Substitutions in a nanobody against a Caenorhabditis SGNH domain-containing protein

The target is an SGNH domain-containing protein from Caenorhabditis: MTKSNIQDDPVYKTMKTQMLKFIKNIKFKLYILDALPRHHRKIFDIVPLLKNHTSPEKIDKLMIKPDNFEMARKRHAQLIKDCNLEIPGKCVLVDYKPEFFQKSTNSYRYFDEKGISYWTQGHHLSPHGIEHVRHVWTDICRKL

The starting nanobody, numbered sequentially rather than by an antibody scheme, is: EVQLVESGGGLVQAGGSLRLSCVASGITIDDDFMAWYRQPPGNERDWVATIAYDNEVSADSVKGRFTVSRDNAKNTLYLQMNSLEPEDTATYYCWDSDNRIWGQGTLVTVSS

This is the structural model for those sequences.
């Protein structure tokens, strides 16, 4: 947490300007997907590691890029606040953290118990990953 | 062209040590997922160890005896093998998962 005012952050200022312009021109809500830590750009086979009793949290460290995604999450939180101050109820944060975060190991997990990845090369959800998070969107759609 | 070239194999007595090198050319391996595999005579290729970023993991059969490391300045992956056993006799291969290329292998023979 920096002591600097996030409103002065150049990245945030750009995000806010774009959001304010956009919300003037849409009828319904703006859904903003919150940040997650990025996986490595290439997928590798983790089945040998699993067969050799490598702990899942060690595999997570190999698979997940050591980046600072938390700053992006702070920006999104502020963006939601500022959007809803402008037009109450207009912006909704969508968060995949519950679908990937493991409380027991305090780590994000991007593969299932068989070692099959939820992601593809280039930081996109695989079909398997899409199925894993599908309920987030079906729940949203049921409430419209 | 893109190549991985292993070296450092040879004949060693049980209990001894060897250090294998895998020199990459045509690519930079700095952040690549790299691994060592080995193929014992008459057997399939087995996973030995993997390194990514600053993290490494190794197979149960070599845990505590083998250490994988990387020297980015030399564009080289290493396998330090200690407390060698006859069961470690194999051709050792370097694998770059990001570029999907194998080295040609280096033979390690451990005599009893």
């Amino acid at each position: 947490m920096t002591k600097s005012n996030i409103q002065d952050d150049p990245v945030y200022k750009t995000m806010k300007t774009q959001m304010l312009k956009f919300i003037k021109n849409i009828k319904f809500k703006l859904y903003i997907l919150d940040a997650l830590p990025r996986h490595h750009r290439k997928i590798f086979d983790i089945v040998p590691l699993l067969k050799n009793h490598t702990s899942p949290e060690k595999i997570d460290k190999l698979m997940i890029k050591p980046d600072n995604f938390e700053m992006a999450r702070k920006r999104h939180a502020q963006l939601i606040k500022d959007c809803n101050l402008e037009i109450p109820g207009k912006c909704v944060l969508v968060d995949y953290k519950p679908e990937f975060f493991q409380k027991s190991t305090n780590s994000y997990r991007y593969f299932d118990e068989k070692g099959i990845s939820y992601w593809t090369q280039g930081h996109h959800l695989s079909p398997h990953g899409i199925e894993h998070v599908r309920h987030v969107w079906t729940d949203i759609c049921r409430k419209l | 062209e893109v190549q991985l070239v292993e070296s450092g194999g040879g004949l060693v007595q049980a209990g001894g040590s060897l250090r294998l090198s895998c020199v990459a050319s045509g690519i930079t391996i700095d952040d690549d997922f790299m691994a060592w595999y080995r193929q014992p005579p008459g057997n399939e290729r087995d996973w030995v160890a993997t390194i990514a970023y600053d993290n490494e993991v190794s197979a149960d059969s070599v845990k505590g005896r083998f250490t994988v490391s990387r020297d980015n300045a030399k564009n080289t992956l290493y396998l330090q093998m200690n407390s060698l056993e006859p069961e470690d006799t194999a051709t050792y291969y370097c694998w770059d998962s990001d570029n999907r290329i194998w080295g040609q292998g280096t033979l390690v023979t451990v005599s009893s």

All structures and binding effects described here come from computation, not measurement.

With F33Y in CDR1 and Y53N in CDR2, the binder's predicted affinity increases over the starting design. Binder F33 rests against target F44, whereas Y33 lies against target H40, D45 and L62 and hydrogen-bonds to the D45 backbone. Binder N53 keeps the tyrosine's hydrogen bond to target H40 and contact with P66, trading packing on H40 and K65 for bonds to the K61 and I64 backbones. The added hydrogen bonds may explain the gain, though neither substitution is tested alone. Both are carried forward.

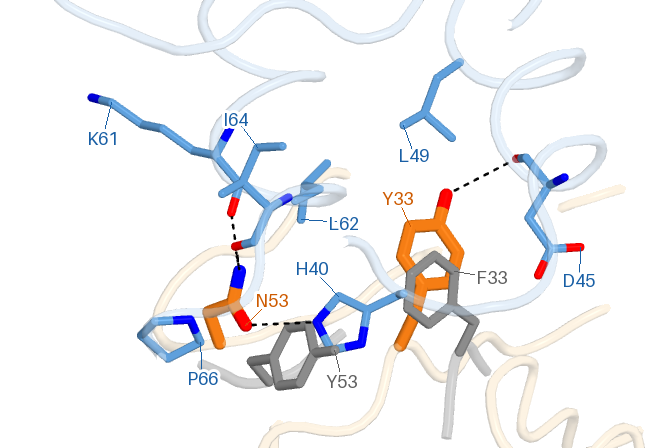
F33Y and Y53N near target H40, D45, K61 and I64, with old side chains gray, new ones orange and target residues blue. In every panel, a dashed line is a polar contact in that particular model; a bond that most other predictions lack is treated as absent in the text.

D31E in CDR1 and D98V in CDR3 bring a large predicted affinity loss against the best design so far. Binder D31 bonds through its backbone to target H40, and binder D98 bonds to target H40 and the R41 backbone. Valine's side chain cannot form hydrogen bonds, a plausible cause, but the variant cannot be placed reliably on the target.

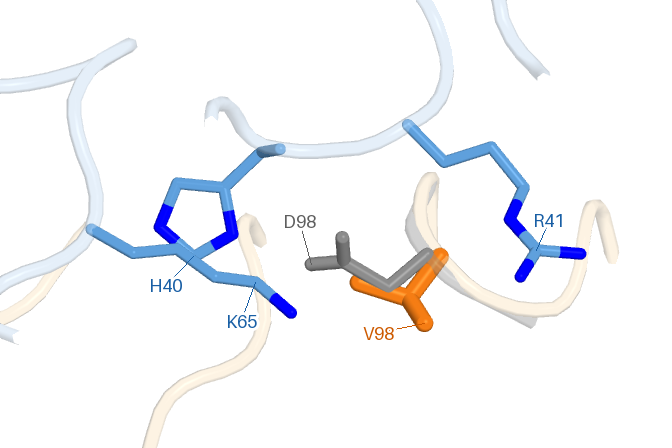
D98V, overlaid on the earlier pose, with target H40, R41 and K65.

With N55Q in CDR2 and S97T in CDR3, the binder is predicted to roughly match the best design so far. Binder Q55 still touches target K61 and L62 and adds a hydrogen bond to K58. Binder T97 preserves the bond to target D45 and adds contact with K42. Both retain the original polar chemistry, and neither is kept.

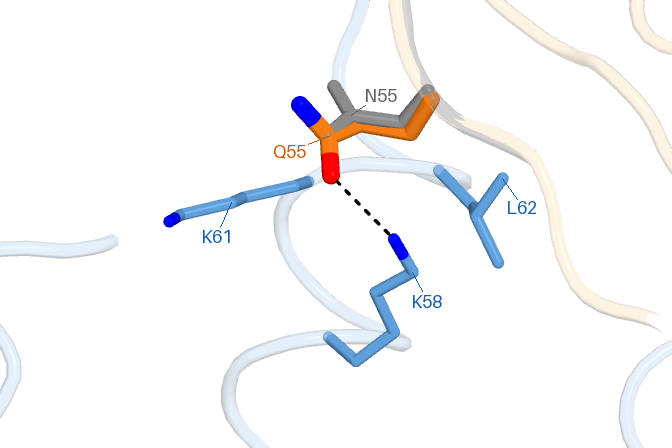
N55Q with target K58, K61 and L62.

Following D32Y and N55I, computed affinity falls far below that of the best design so far. Binder D32 only grazes target H40, and Y32 finds no stable partner. Binder I55 keeps contact with target K61 and L62 and adds K58. Packing grows elsewhere too, but binder D31, S58 and W95 lose hydrogen bonds to target H40, N52 and D45, respectively. The extra packing apparently fails to compensate.

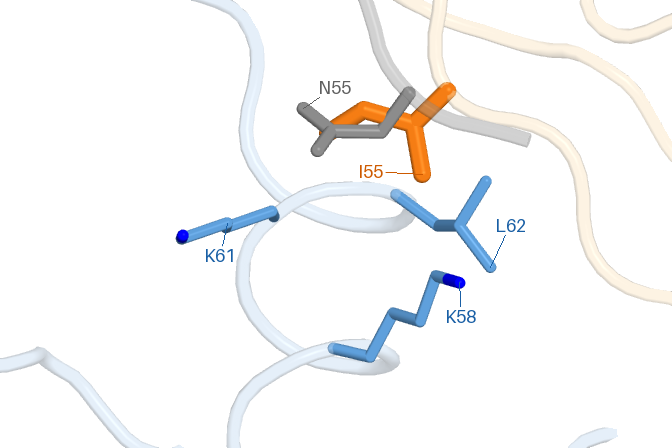
N55I beside target K58, K61 and L62.

Y33F with N55H registers as roughly neutral for predicted affinity, and the best design so far stands. Binder F33 still lies against target H40, D45 and L62 but lacks the bond to the D45 backbone, while binder H55 retains contact with target K61 and L62. In this background, the ring at position 33 seems to matter more than its hydroxyl.

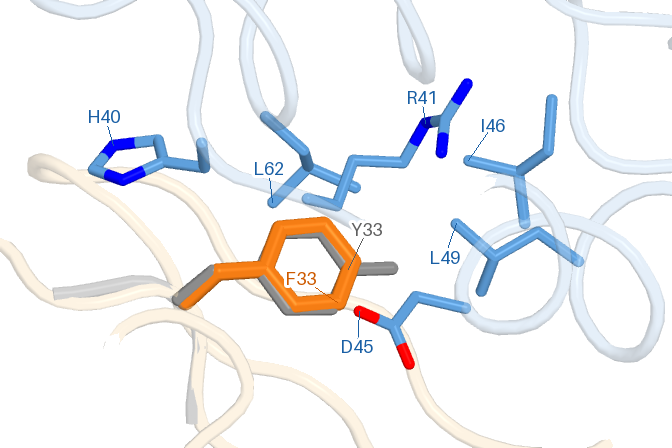
Y33F with target H40, D45 and L62.

Carrying E56K and S97Y, the binder is expected to fall far short of the best design so far. Binder E56 bonds through its backbone to target K58, and binder S97 bonds to target D45. Lysine might repel target K58 and tyrosine might crowd the neighboring target loop, but no dependable pose emerges to check either idea.

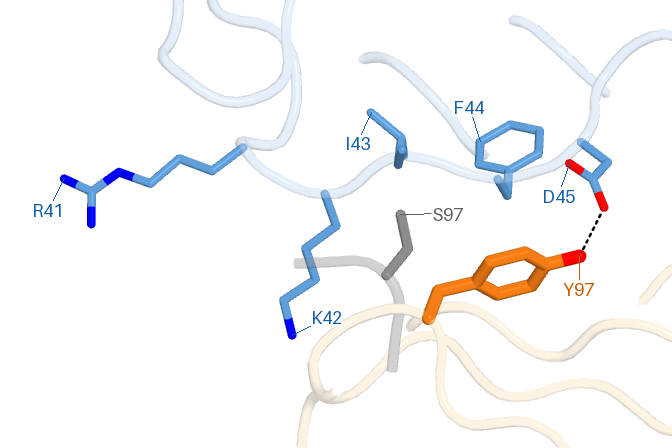
S97Y with target residues R41 through D45.

Predicted affinity decreases from the best design so far after A59E and D98Q. Binder position 59 just brushes target N52 with either side chain. Binder Q98 loses the aspartate's hydrogen bonds to target H40 and the R41 backbone, suggesting that a short carboxylate suits this basic loop better than a longer, neutral amide.

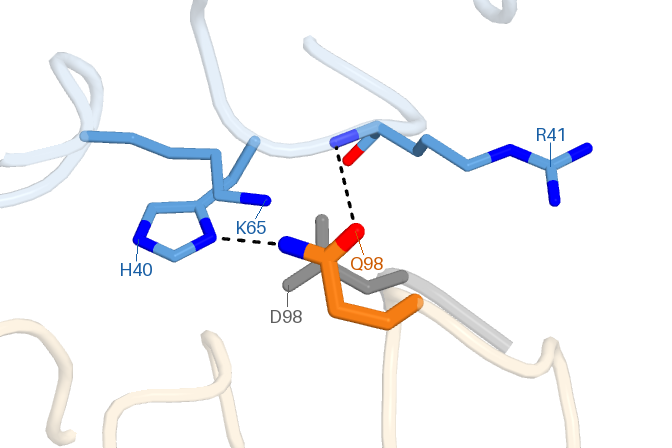
D98Q with target H40, R41 and K65.

S58Y in CDR2 and R100G in CDR3 yield a predicted affinity gain over the best design so far. Binder Y58 gives up a backbone hydrogen bond to target N52, while binder G100 removes a positive charge close to target R41. Binder Y33 gains contact with target I43, and both Y33 and T50 now bond to the target D45 side chain, although binder D31, E56 and W95 lose hydrogen bonds. Relief of charge repulsion is a reasonable explanation, but the two effects are not separated. Both substitutions are carried forward.

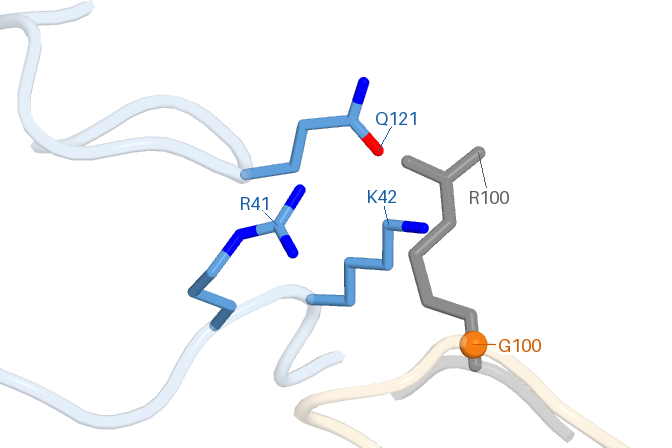
R100G with target R41, K42 and Q121.

With D32Y and N99H in place, the binder is predicted to greatly underperform the new best design so far. Binder D32 and N99 make only glancing contact with target H40 and K42, respectively, and the variant's placement is uncertain. The contacts do not explain the loss.

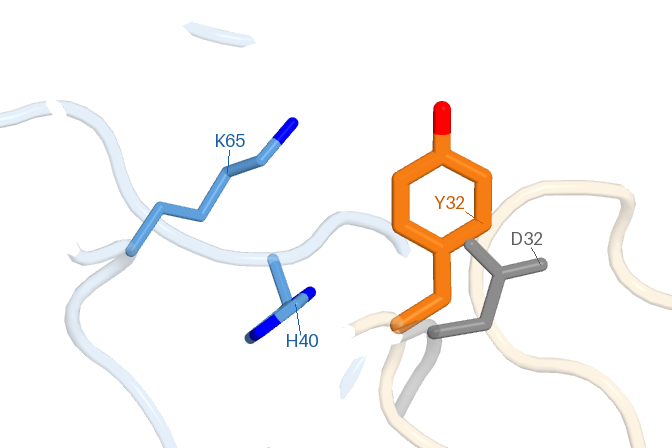
D32Y, overlaid on the earlier pose, with target H40 and K65.

Modelled affinity decreases following E56S and S97G, relative to the best design so far. Binder position 56 stays marginal to the interface. Binder S97, however, now hydrogen-bonds to the backbones of target R41, K42 and I43, and glycine loses these bonds. Binder Y33 also loses its hold on target I43 and D45. The serine hydroxyl probably helps secure CDR3 against this loop.

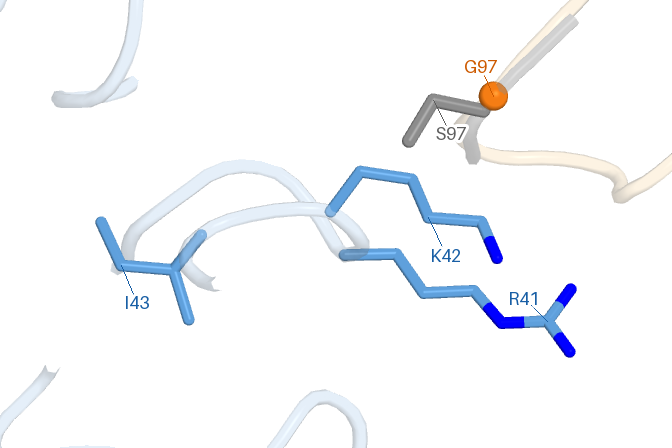
S97G with target R41, K42 and I43.

A52P with S97T signals a large predicted affinity loss against the best design so far, and yields no trustworthy pose. Binder A52 normally sits against target L62, and proline could distort CDR2 there. Threonine at 97 is tolerated in an earlier variant, but it bonds to target D45 there, so it may fit the present backbone contacts less well.

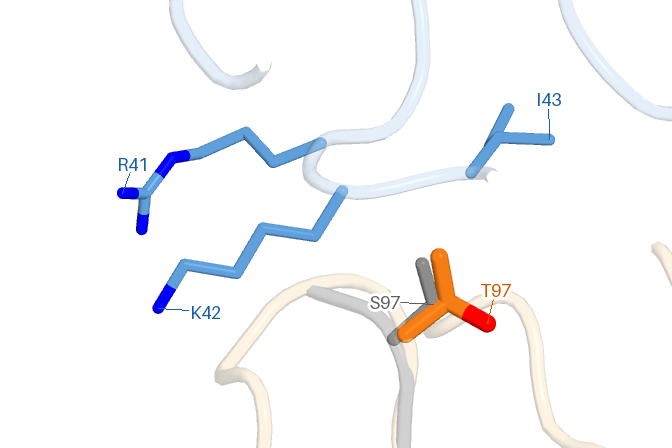
S97T, overlaid on the earlier pose, with target R41, K42 and I43.

With A52W and A59H, the binder is expected to trail the best design so far by a wide margin. It adopts a different pose, in which neither new residue holds a target contact. Since binder A59 scarcely reaches target N52, the likelier cause is that tryptophan cannot fit where binder A52 meets target L62.

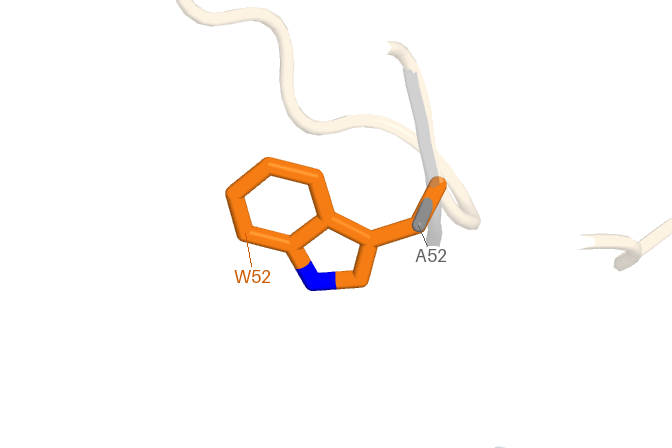
A52W, with the old binder overlaid on the new pose and no target residue close enough to draw.

After Y33D and N55S, predicted affinity drops below that of the best design so far. The pose changes, and binder D33 forms a salt bridge with target R38 in place of the ring's contacts with H40, I43, D45 and L62. Binder S55 loses the asparagine's contacts with target K58, K61 and L62. A carboxylate is probably unwelcome beside target D45, and serine may be too short to reach its partners.

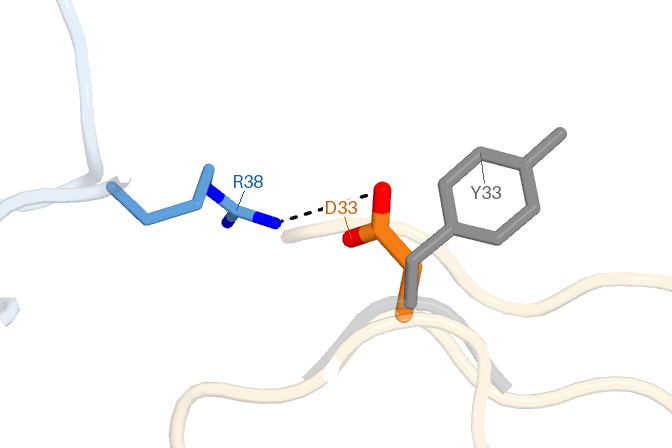
Y33D and target R38, with the old binder overlaid on the new pose.

Y33R and I51F point to a loss of computed affinity against the best design so far. Binder R33 touches target H40 and F44 and bonds to the K42 and L62 backbones, but both it and binder T50 lack the earlier bonds to target D45. Binder F51 loses the isoleucine's faint contact with target L62. Despite its complementary charge, arginine does not engage target D45 and seems a poor replacement for the ring.

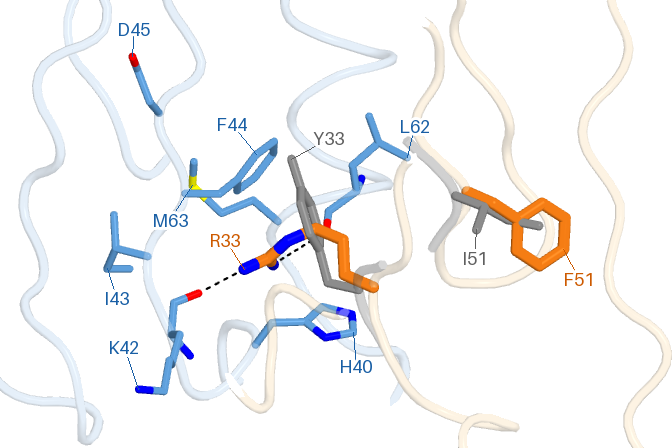
Y33R and I51F with target H40, K42, F44, D45 and L62.

With E56K and S97G in place, the binder is predicted to underperform the best design so far. Binder K56, like the glutamate, only skims target K58. Binder G97 again forfeits the bonds to the target backbone from R41 to I43, and binder W47, N53 and N55 also shed contacts. A similar result with either serine or lysine at 56 implicates the shared glycine.

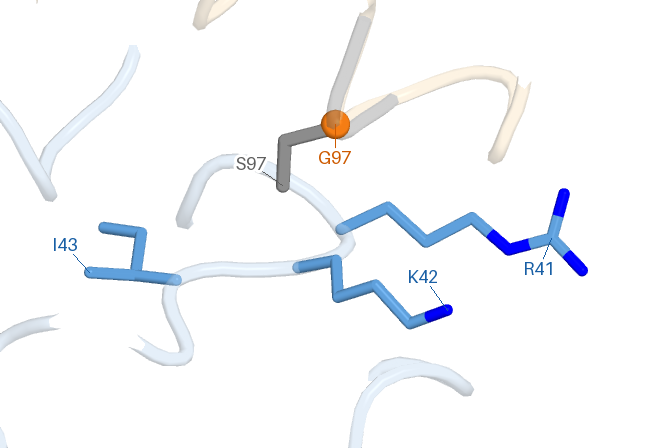
S97G beside target R41, K42 and I43.

Predicted affinity decreases sharply from the best design so far following N55F and E56S. Binder N55 bonds to target K58 and lies against K58, K61 and L62, whereas binder E56 is peripheral. A nonpolar ring may suit these lysines poorly, although the variant has no reliable pose to confirm this.

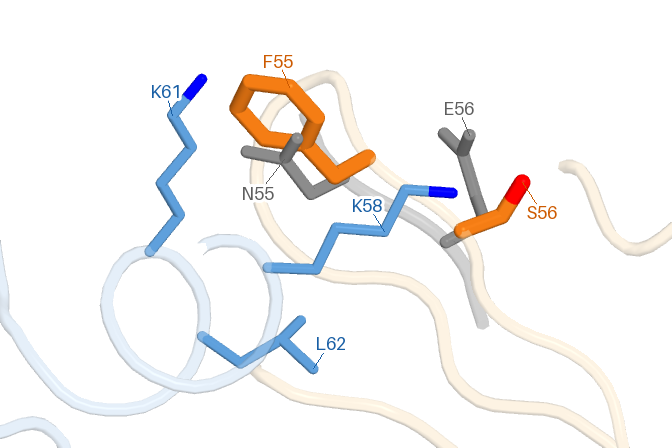
N55F and E56S with target K58, K61 and L62.

Y33F with D98I brings a large predicted affinity loss against the best design so far, and the binding mode is unresolved. Phenylalanine lacks the hydroxyl for bonding to target D45, and isoleucine cannot reproduce the aspartate's side-chain bonds at target H40 and R41. The earlier tolerance of Y33F makes D98I the stronger suspect.

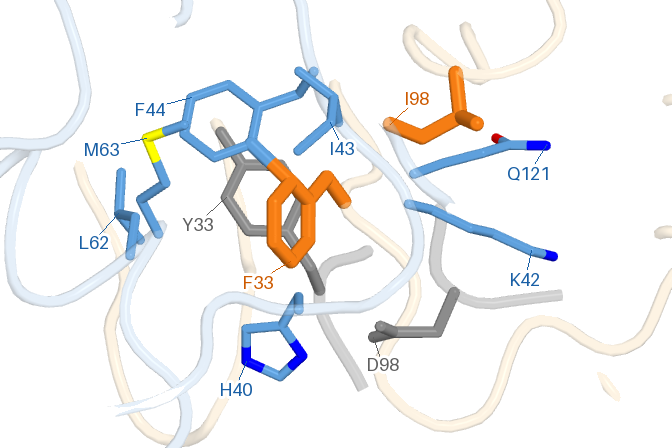
Y33F and D98I with target H40, K42, I43 and L62.

Bearing A52V and N55D, the binder is expected to bind far more weakly than the best design so far. Valine may crowd target L62. Aspartate might seem suited to target K58 and K61, but any such benefit does not rescue the pair, and without a credible pose the cause stays open.

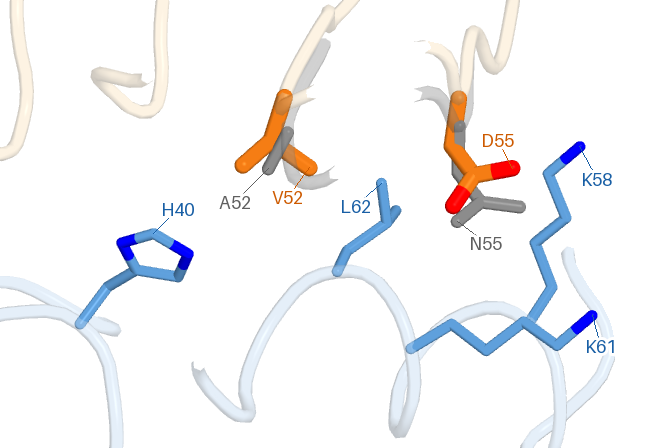
A52V and N55D with target K58, K61 and L62.

The best design overall carries F33Y, Y53N, S58Y and R100G. It is predicted to bind far better than the starting nanobody, with moderate confidence in the modelled interface. Its sequence is: EVQLVESGGGLVQAGGSLRLSCVASGITIDDDYMAWYRQPPGNERDWVATIANDNEVYADSVKGRFTVSRDNAKNTLYLQMNSLEPEDTATYYCWDSDNGIWGQGTLVTVSS

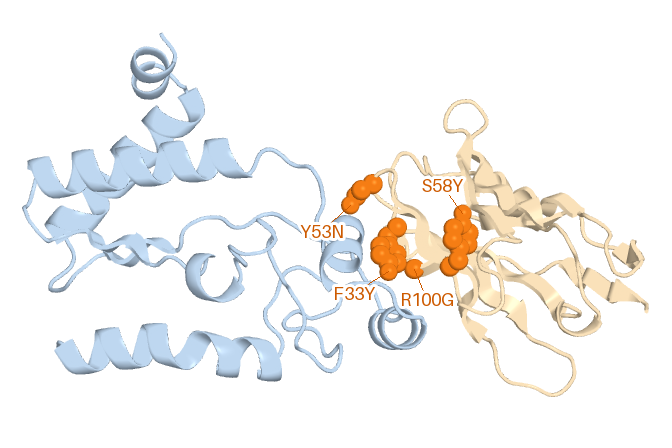
The final complex, with the target pale blue, the binder pale orange and side chains that differ from the start as orange spheres.

The predictions favor an aromatic ring at binder position 33, against target H40, I43, D45 and L62, with short polar side chains nearby. Binder S97 and D98 bond to the target loop from H40 to I43, binder T50 to target D45, and binder N53 to target H40 and the backbone around L62. Binder position 52 does best as a small alanine against target L62, while position 55 accepts neutral, polar asparagine, glutamine or histidine near target K58 and K61. The remaining support is not varied: binder Y37, W95 and W102 meet target F44, binder W47 and V57 cover the surface around target L49, and binder D60 bonds to target N52 and H53.

With the caution that every substitution is tested in a pair, the predictions also favor removing the binder's positive charge near target R41. They disfavor charged residues at binder position 33, tyrosine at 32, proline or larger side chains at 52, hydrophobic residues at 55, glycine or tyrosine at 97, and replacement of the aspartate at 98.